Biochemist: The binder covers a mostly helical patch of aromatic and charged side chains on a MarR family transcriptional regulator from Geosporobacter.

The target is: MDEMKLLHQLIDIFKFKENYQHQTSQLQPQDMYTLERIYFHESMRVMDVAKKYHVAPSTLTGIIDRLCKKGFIERIRIEEDRRAVEIKITDKGRGIVQQHMDEDQAFVKNFFDALQEDKRKQFKILLTELVQNINRDKLFELDEEDNS

The starting 75-residue minibinder is: MTTIQQARQQLEVALETGSEDDEDKAFDLFIEAVEEILAGGSSDEIVQSAKDGAVLLRKYYPGRYEPVRPYFDSL

A model of the two together, with the target as the first chain:
């Protein structure tokens, strides 16, 4: 199997993962990522999320509105500062994040279990080397002199 | 600040630095937090925070989490 076909099949597997997790959560990747960050910190002020993760305020407002509408987070007004809005994960939000993380773990396990143990160890070594040596700045660089 | 809050903050530090020392500190604090809960008197909120912390440890450090899983499963 040539490298082009091999890489396309691998990409298709990762696209399948993304589509599966979108269907189970009904969340776009950016919305899930934001929810996981709120889960990590248990609660966050809206301004802190925007600053910490470099998200435009208008984009973040849309994400928060969608997560609230689905019942995954809730807005809490802080009595000491009525301009401060804190977002807190709900039990439903915890459930969807935990489901997503369980799906990640199952995917990784079953992905590598496609290889027998001795081949899995060899593949992990080679994959680690590949990932560490890829130069992202050169991935799309065309060979100017490759005809020779 | 509770031990579980300290543990979760240290986990964020470990993820940012990638340092084995910071990972060690994070796991030590998590074990301390779980031991405090098992000793009794912890609120439901603290227990939930520790259960959520276990989920985070399993996601980010699955190999290091497995040896200490029995601590968290006892919650």
């Amino acid at each position: 199997m040539d490298e082009m076909k091999l890489l396309h099949q691998l990409i298709d597997i990762f696209k399948f993962k993304e589509n599966y997790q979108h269907q189970t959560s009904q969340l776009q990747p950016q919305d899930m990522y934001t929810l996981e960050r709120i889960y990590f910190h248990e609660s966050m002020r809206v301004m802190d999320v925007a600053k910490k993760y470099h998200v435009a305020p208008s984009t973040l407002t849309g994400i928060i509105d969608r997560l609230c509408k689905k019942g995954f987070i809730e807005r809490i007004r802080i009595e000491e500062d009525r301009r401060a809005v804190e977002i807190k994960i709900t039990d439903k939000g915890r459930g969807i994040v935990q489901q997503h993380m369980d799906e990640d773990q199952a995917f990784v396990k079953n992905f590598f279990d496609a290889l027998q143990e001795d081949k899995r160890k060899q593949f992990k070594i080679l994959l680690t080397e590949l990932v560490q040596n890829i130069n992202r700045d050169k991935l799309f660089e065309l060979d100017e002199e490759d005809n020779s | 600040m509770t031990t579980i809050q300290q543990a979760r903050q240290q986990l964020e530090v470990a993820l940012e630095t990638g340092s084995e020392d910071d990972e060690d500190k994070a796991f030590d604090l998590f074990i301390e937090a779980v031991e405090e809960i098992l000793a009794g008197g912890s609120s439901d909120e603290i227990v939930q925070s520790a259960k959520d912390g276990a989920v985070l440890l399993r996601k980010y450090y699955p190999g290091r989490y497995e040896p200490v899983r029995p601590y968290f499963d006892s919650l």

How do they meet?

Structural biologist: Binder helix 1 lies against target Phe40 and Glu42, while helix 3 covers target Tyr39 and the stretch from Arg94 to Gln105. All structures and binding outcomes here are computed, with no experiment behind them.

Biochemist: Does the binder gain or lose affinity with arginine 8 to isoleucine, glutamate 12 to methionine and leucine 15 to tryptophan?

Structural biologist: It loses a great deal of predicted affinity, and no reliable pose emerges. Binder Arg8 normally hydrogen-bonds to the target backbone at Tyr39 and Phe40 and pairs with target Glu42. Isoleucine can do neither, though the other mutations may contribute.

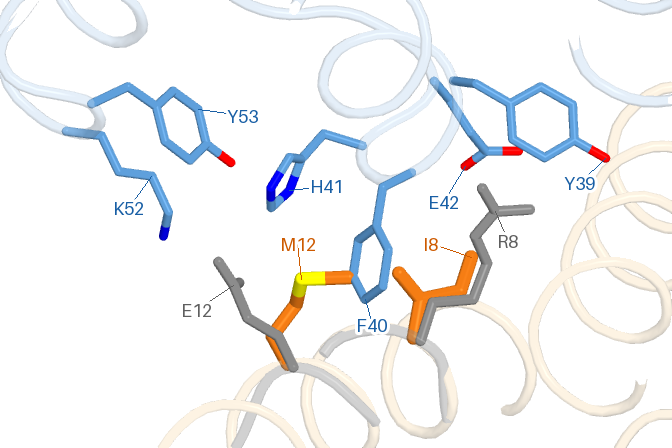
Glutamate 12 to methionine and arginine 8 to isoleucine, overlaid on the earlier pose, with old side chains gray, new ones orange and target residues, including Phe40, Glu42 and Lys52, blue. The close-ups each come from a single predicted structure, whose polar contacts are dashed; the text follows the consensus of the predictions, so the two can differ.

Biochemist: Would leucine 11 to phenylalanine, glutamate 16 to alanine and glutamate 66 to serine hurt its grip?

Structural biologist: Yes, modelled binding weakens sharply, leaving the placement uncertain. Of these, only Leu11 rests firmly on the target, at Phe40, so a bulkier ring may not fit.

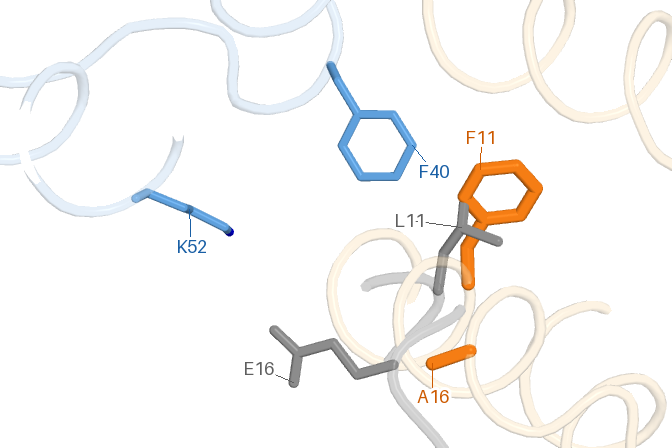
Leucine 11 to phenylalanine and glutamate 16 to alanine, with target Phe40 and Lys52.

Biochemist: With glutamate 12 to isoleucine, is binding tightened or loosened?

Structural biologist: Neither, by the prediction, so it is not kept. Isoleucine still touches target Phe40 and trades a salt bridge to target Lys52 for packing on target His41, apparently an even exchange.

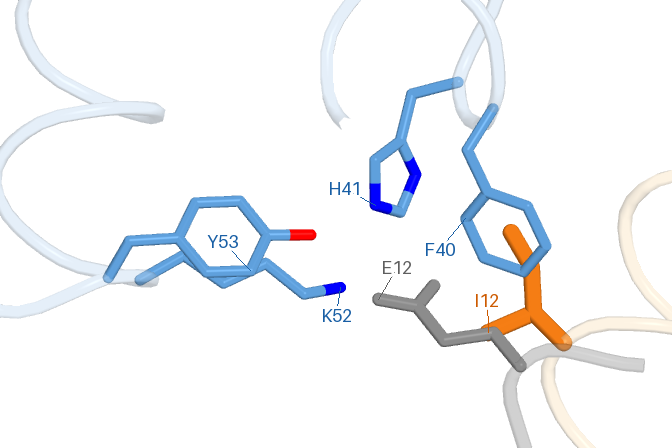
Glutamate 12 to isoleucine, with target Phe40, His41 and Lys52.

Biochemist: Is binding preserved, improved or reduced following glutamate 45 to glutamine, aspartate 52 to phenylalanine and arginine 69 to histidine?

Structural biologist: Greatly reduced in the model, with no dependable pose. Binder Asp52, on helix 3, hydrogen-bonds to target Tyr39 and Gln98 and pairs with target Arg94. The other two lack steady contacts, making the lost carboxylate the likeliest cause.

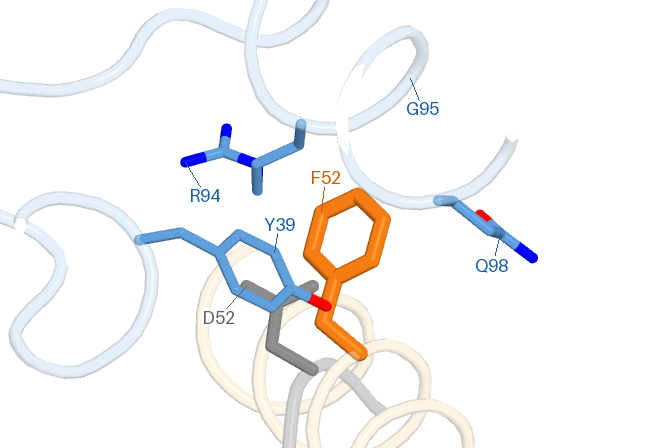
Aspartate 52 to phenylalanine, with target Tyr39, Arg94 and Gln98.

Biochemist: Does affinity rise or fall with leucine 11 to tyrosine, leucine 56 to serine and glutamate 66 to aspartate?

Structural biologist: Predicted affinity falls steeply, and the variant cannot be placed confidently. Both leucines lie against target Phe40, and binder Leu56 also meets target Tyr39. Small, polar serine probably covers those rings poorly.

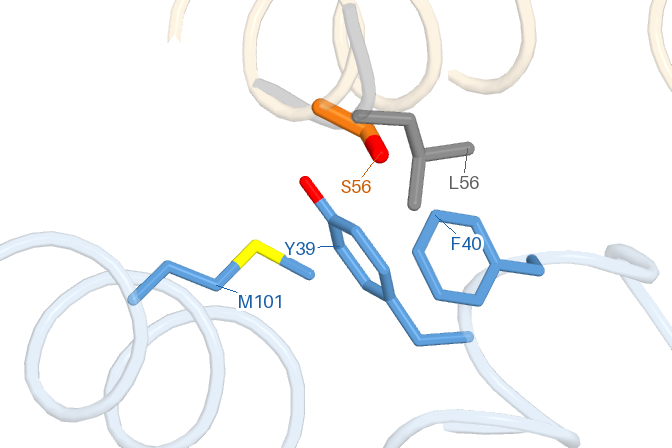
Leucine 56 to serine, with target Tyr39, Phe40 and Met101.

Biochemist: Would glutamate 12 to isoleucine, lysine 59 to tyrosine and tyrosine 65 to phenylalanine hurt the grip?

Structural biologist: No, predicted binding improves greatly, making this the best design so far. On helix 3, Lys59 pairs with target Glu36 and touches target Met101. Tyrosine gives up the pairing but spreads across target Met101, Asp104 and Gln105, hydrogen-bonding to Asp104. Binder Glu16 and Glu45 also gain salt bridges to target Lys52 and Lys88, respectively. Since Ile12 alone is neutral and Phe65 makes no steady contact, Tyr59 plausibly contributes, but it is not isolated. All three carry forward.

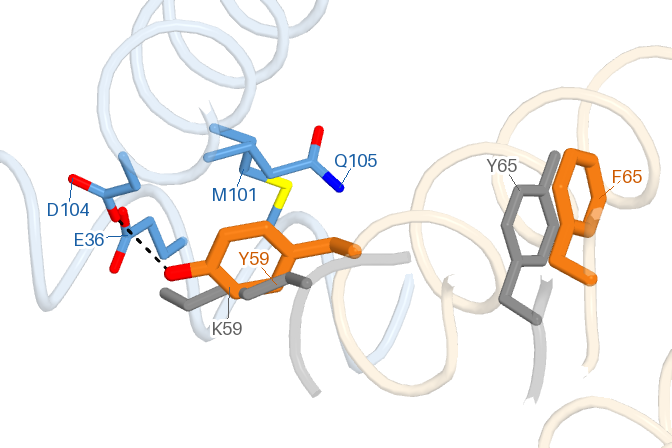
Lysine 59 to tyrosine and tyrosine 65 to phenylalanine, with target Glu36, Met101, Asp104 and Gln105.

Biochemist: From there, do aspartate 52 to phenylalanine, leucine 56 to valine and tyrosine 59 to leucine tighten or loosen binding?

Structural biologist: They loosen it severely in the prediction, with no trustworthy pose. Helix 3 loses a carboxylate, some hydrophobic reach and a hydrogen-bonding ring together, so the blame cannot be divided.

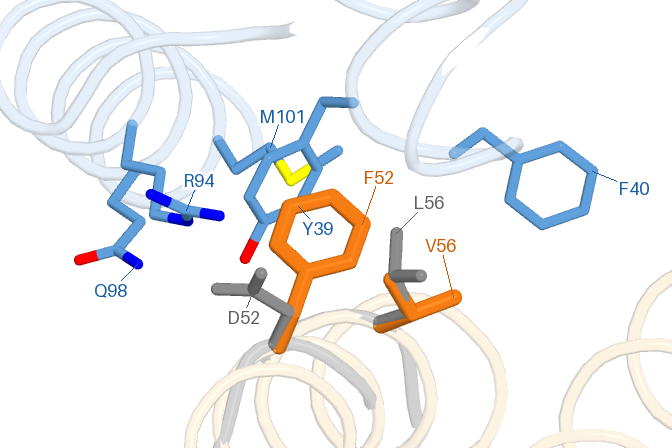
Aspartate 52 to phenylalanine and leucine 56 to valine, overlaid on the earlier pose, with target Tyr39, Phe40 and Arg94.

Biochemist: How does binding fare following arginine 8 to glutamine, isoleucine 12 to leucine and glutamate 45 to arginine?

Structural biologist: It is predicted to be much reduced. Binder Leu12 keeps isoleucine's partners, but Gln8 only grazes target Phe40 and Glu42, and reversing the charge at 45 removes the bridge to target Lys88. Those polar losses probably matter most.

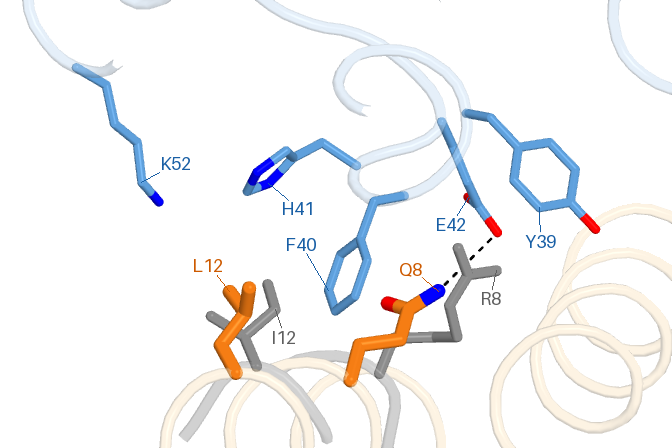
Isoleucine 12 to leucine and arginine 8 to glutamine, with target Phe40, His41 and Glu42.

Biochemist: Is affinity gained or lost with isoleucine 12 to leucine, glutamate 45 to tyrosine and tyrosine 59 to glutamine?

Structural biologist: Much is lost, as computed. Binder Leu12 misses target His41, and Tyr45 swaps the salt bridge for a hydrogen bond to target Glu42. Binder Gln59 still hydrogen-bonds to target Asp104 but covers less surface, suggesting that this bond is not enough.

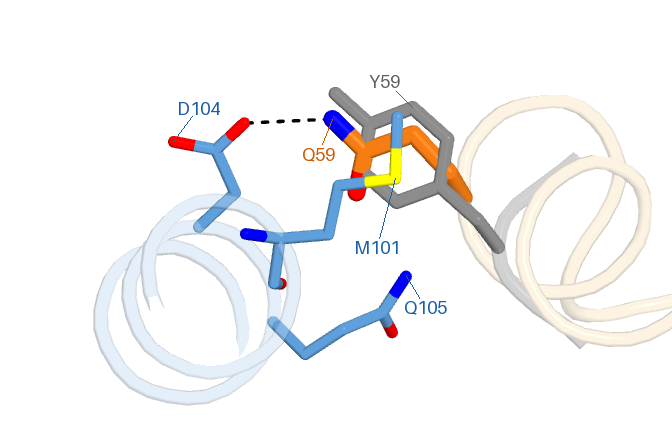
Tyrosine 59 to glutamine, with target Met101, Asp104 and Gln105.

Biochemist: Would leucine 15 to arginine hurt the grip?

Structural biologist: No, modelled binding improves, and this becomes the best design so far. Both side chains rest on target Phe40 from helix 1, so the contacts do not explain the gain.

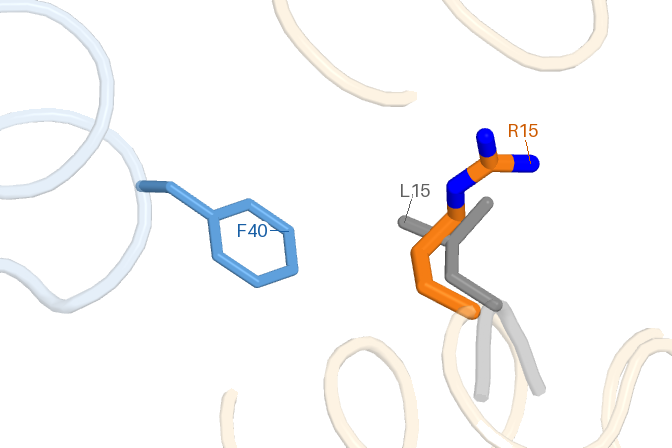
Leucine 15 to arginine, with target Phe40.

Biochemist: With serine 49 to methionine added, is binding tightened or loosened?

Structural biologist: Loosened, by the look of the model. This helix 3 serine hydrogen-bonds to target Glu42, whereas methionine merely leans on it. The carboxylate presumably prefers a hydroxyl to a greasy neighbour.

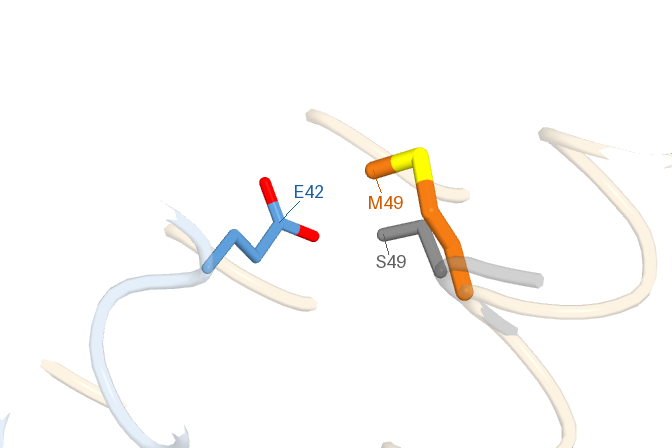
Serine 49 to methionine, with target Glu42.

Biochemist: Is binding preserved, improved or reduced following arginine 58 to serine?

Structural biologist: Preserved, as predicted, so arginine stays. Serine retains the backbone hydrogen bond with target Gln105 but drops the other bond to it and the salt bridge to target Asp102, which therefore look dispensable.

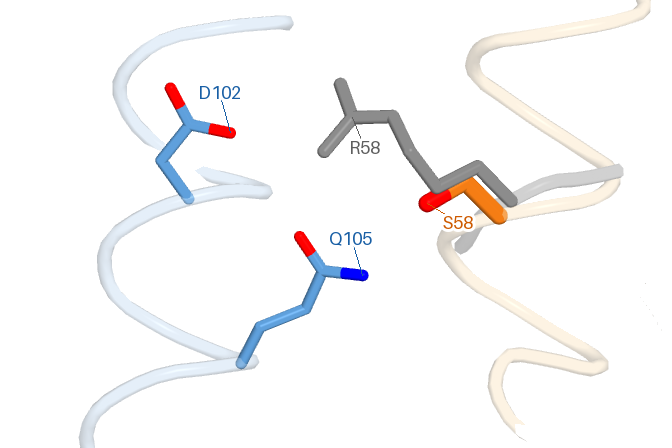
Arginine 58 to serine, with target Asp102 and Gln105.

Biochemist: Does the variant with arginine 8 to phenylalanine, threonine 17 to serine and tyrosine 59 to leucine gain or lose affinity?

Structural biologist: It is expected to lose heavily, and its pose is unresolved. Binder Thr17 has no stable contact, so removing the hydrogen-bonding groups of binder Arg8 and Tyr59 is the likelier explanation.

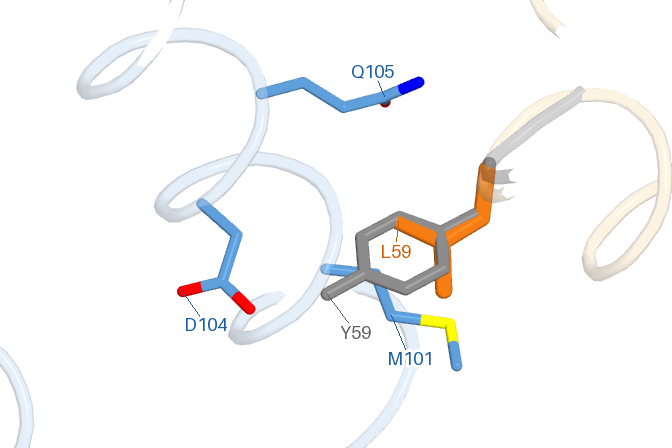
Tyrosine 59 to leucine, overlaid on the earlier pose, with target Met101, Asp104 and Gln105.

Biochemist: Would arginine 15 to valine, aspartate 52 to asparagine and arginine 64 to glutamine hurt the grip?

Structural biologist: Yes, badly, in the prediction. Neutral Asn52 stays against target Tyr39 but cannot form the salt bridge with target Arg94. Binder Val15 still meets target Phe40, though giving up that arginine may cost something too.

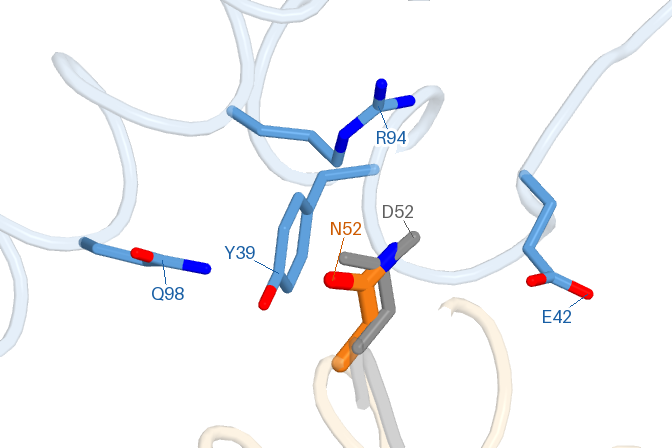
Aspartate 52 to asparagine, with target Tyr39 and Arg94.

Biochemist: With arginine 8 to histidine, isoleucine 12 to arginine and aspartate 52 to asparagine, is binding tighter or looser?

Structural biologist: Far looser, as modelled. Binder Arg12 keeps the packing, but His8 and Asn52 merely touch target Glu42 and Tyr39, respectively. The missing hydrogen bonds and salt bridges probably account for it.

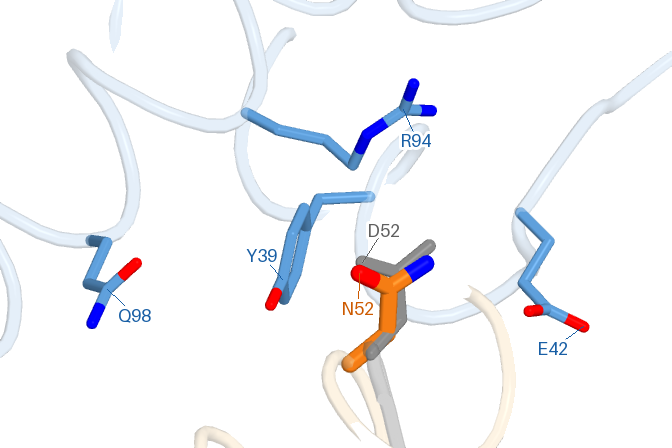
Aspartate 52 to asparagine, with target Tyr39, Glu42 and Arg94.

Biochemist: Is binding preserved, improved or reduced following arginine 8 to lysine, glutamine 48 to lysine and tyrosine 59 to phenylalanine?

Structural biologist: Predicted binding is greatly reduced. Binder Lys8 keeps the charge yet hardly reaches the target, and Phe59 lacks the hydroxyl for target Asp104. Binder Lys48 pairs with target Asp91 but puts a positive charge beside target Arg94. Any of these could contribute.

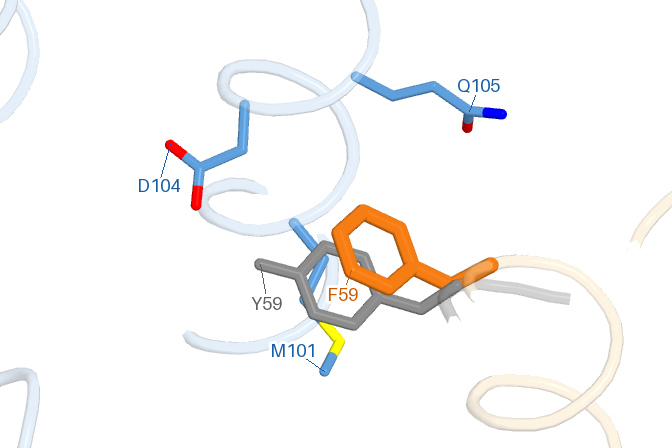
Tyrosine 59 to phenylalanine, with target Met101, Asp104 and Gln105.

Biochemist: Does valine 13 to isoleucine gain or lose affinity?

Structural biologist: Neither; computed affinity is about the same, and valine stays. Neither side chain at this helix 1 position steadily touches the target.

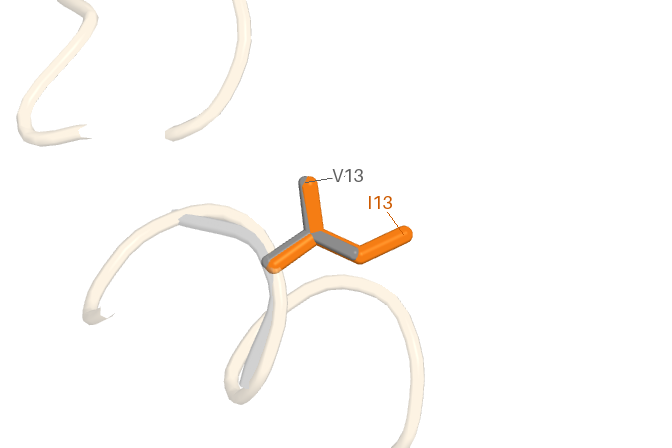
Valine 13 to isoleucine, with no target residue near enough to draw.

Biochemist: Would arginine 58 to glutamine hurt the grip?

Structural biologist: No, predicted binding holds steady, though without a gain to carry forward. Glutamine only brushes target Gln105, again suggesting that arginine's bonds there and to target Asp102 add little.

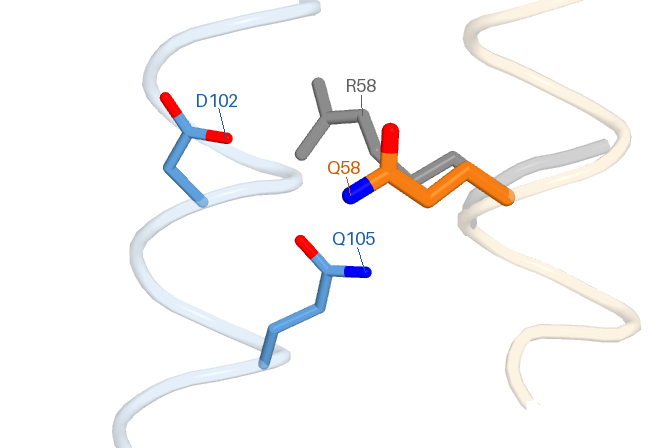
Arginine 58 to glutamine, with target Asp102 and Gln105.

Biochemist: Which design comes out best overall?

Structural biologist: The one combining glutamate 12 to isoleucine, leucine 15 to arginine, lysine 59 to tyrosine and tyrosine 65 to phenylalanine. It is predicted to bind far better than the start, with a confidently modelled interface.

Its sequence is: MTTIQQARQQLIVARETGSEDDEDKAFDLFIEAVEEILAGGSSDEIVQSAKDGAVLLRYYYPGRFEPVRPYFDSL

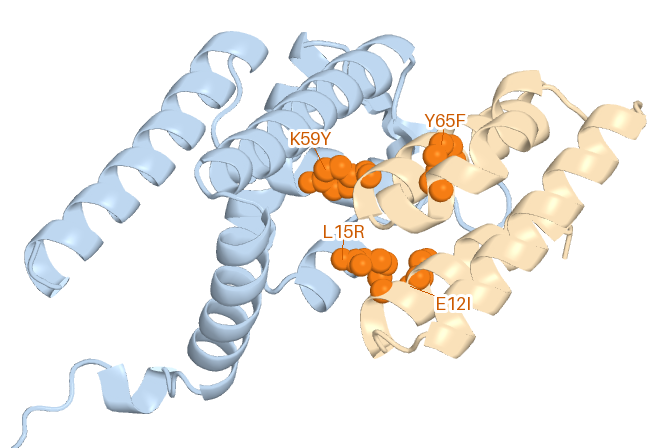
The final complex, with the target pale blue, the binder pale orange and the mutated side chains as orange spheres.

Biochemist: So what does this target want from a binder?

Structural biologist: The predictions favor packing around target Tyr39 and Phe40, supplied by binder Leu11, Ile12, Arg15, Val55, Leu56 and Tyr60. Around that they favor specific polar partners: arginine at 8 for the target's backbone and Glu42, serine at 49 for the same glutamate, aspartate at 52 for target Tyr39 and Arg94, and tyrosine at 59 for target Met101, Asp104 and Gln105. Binder positions 13 and 58 tolerate the mutations tried.

They disfavor methionine at 49, aromatic rings at 11, smaller side chains at 56, and replacing binder Arg8, Asp52 or Tyr59. Apart from position 49, those warnings come from combined mutations, so each is an inference.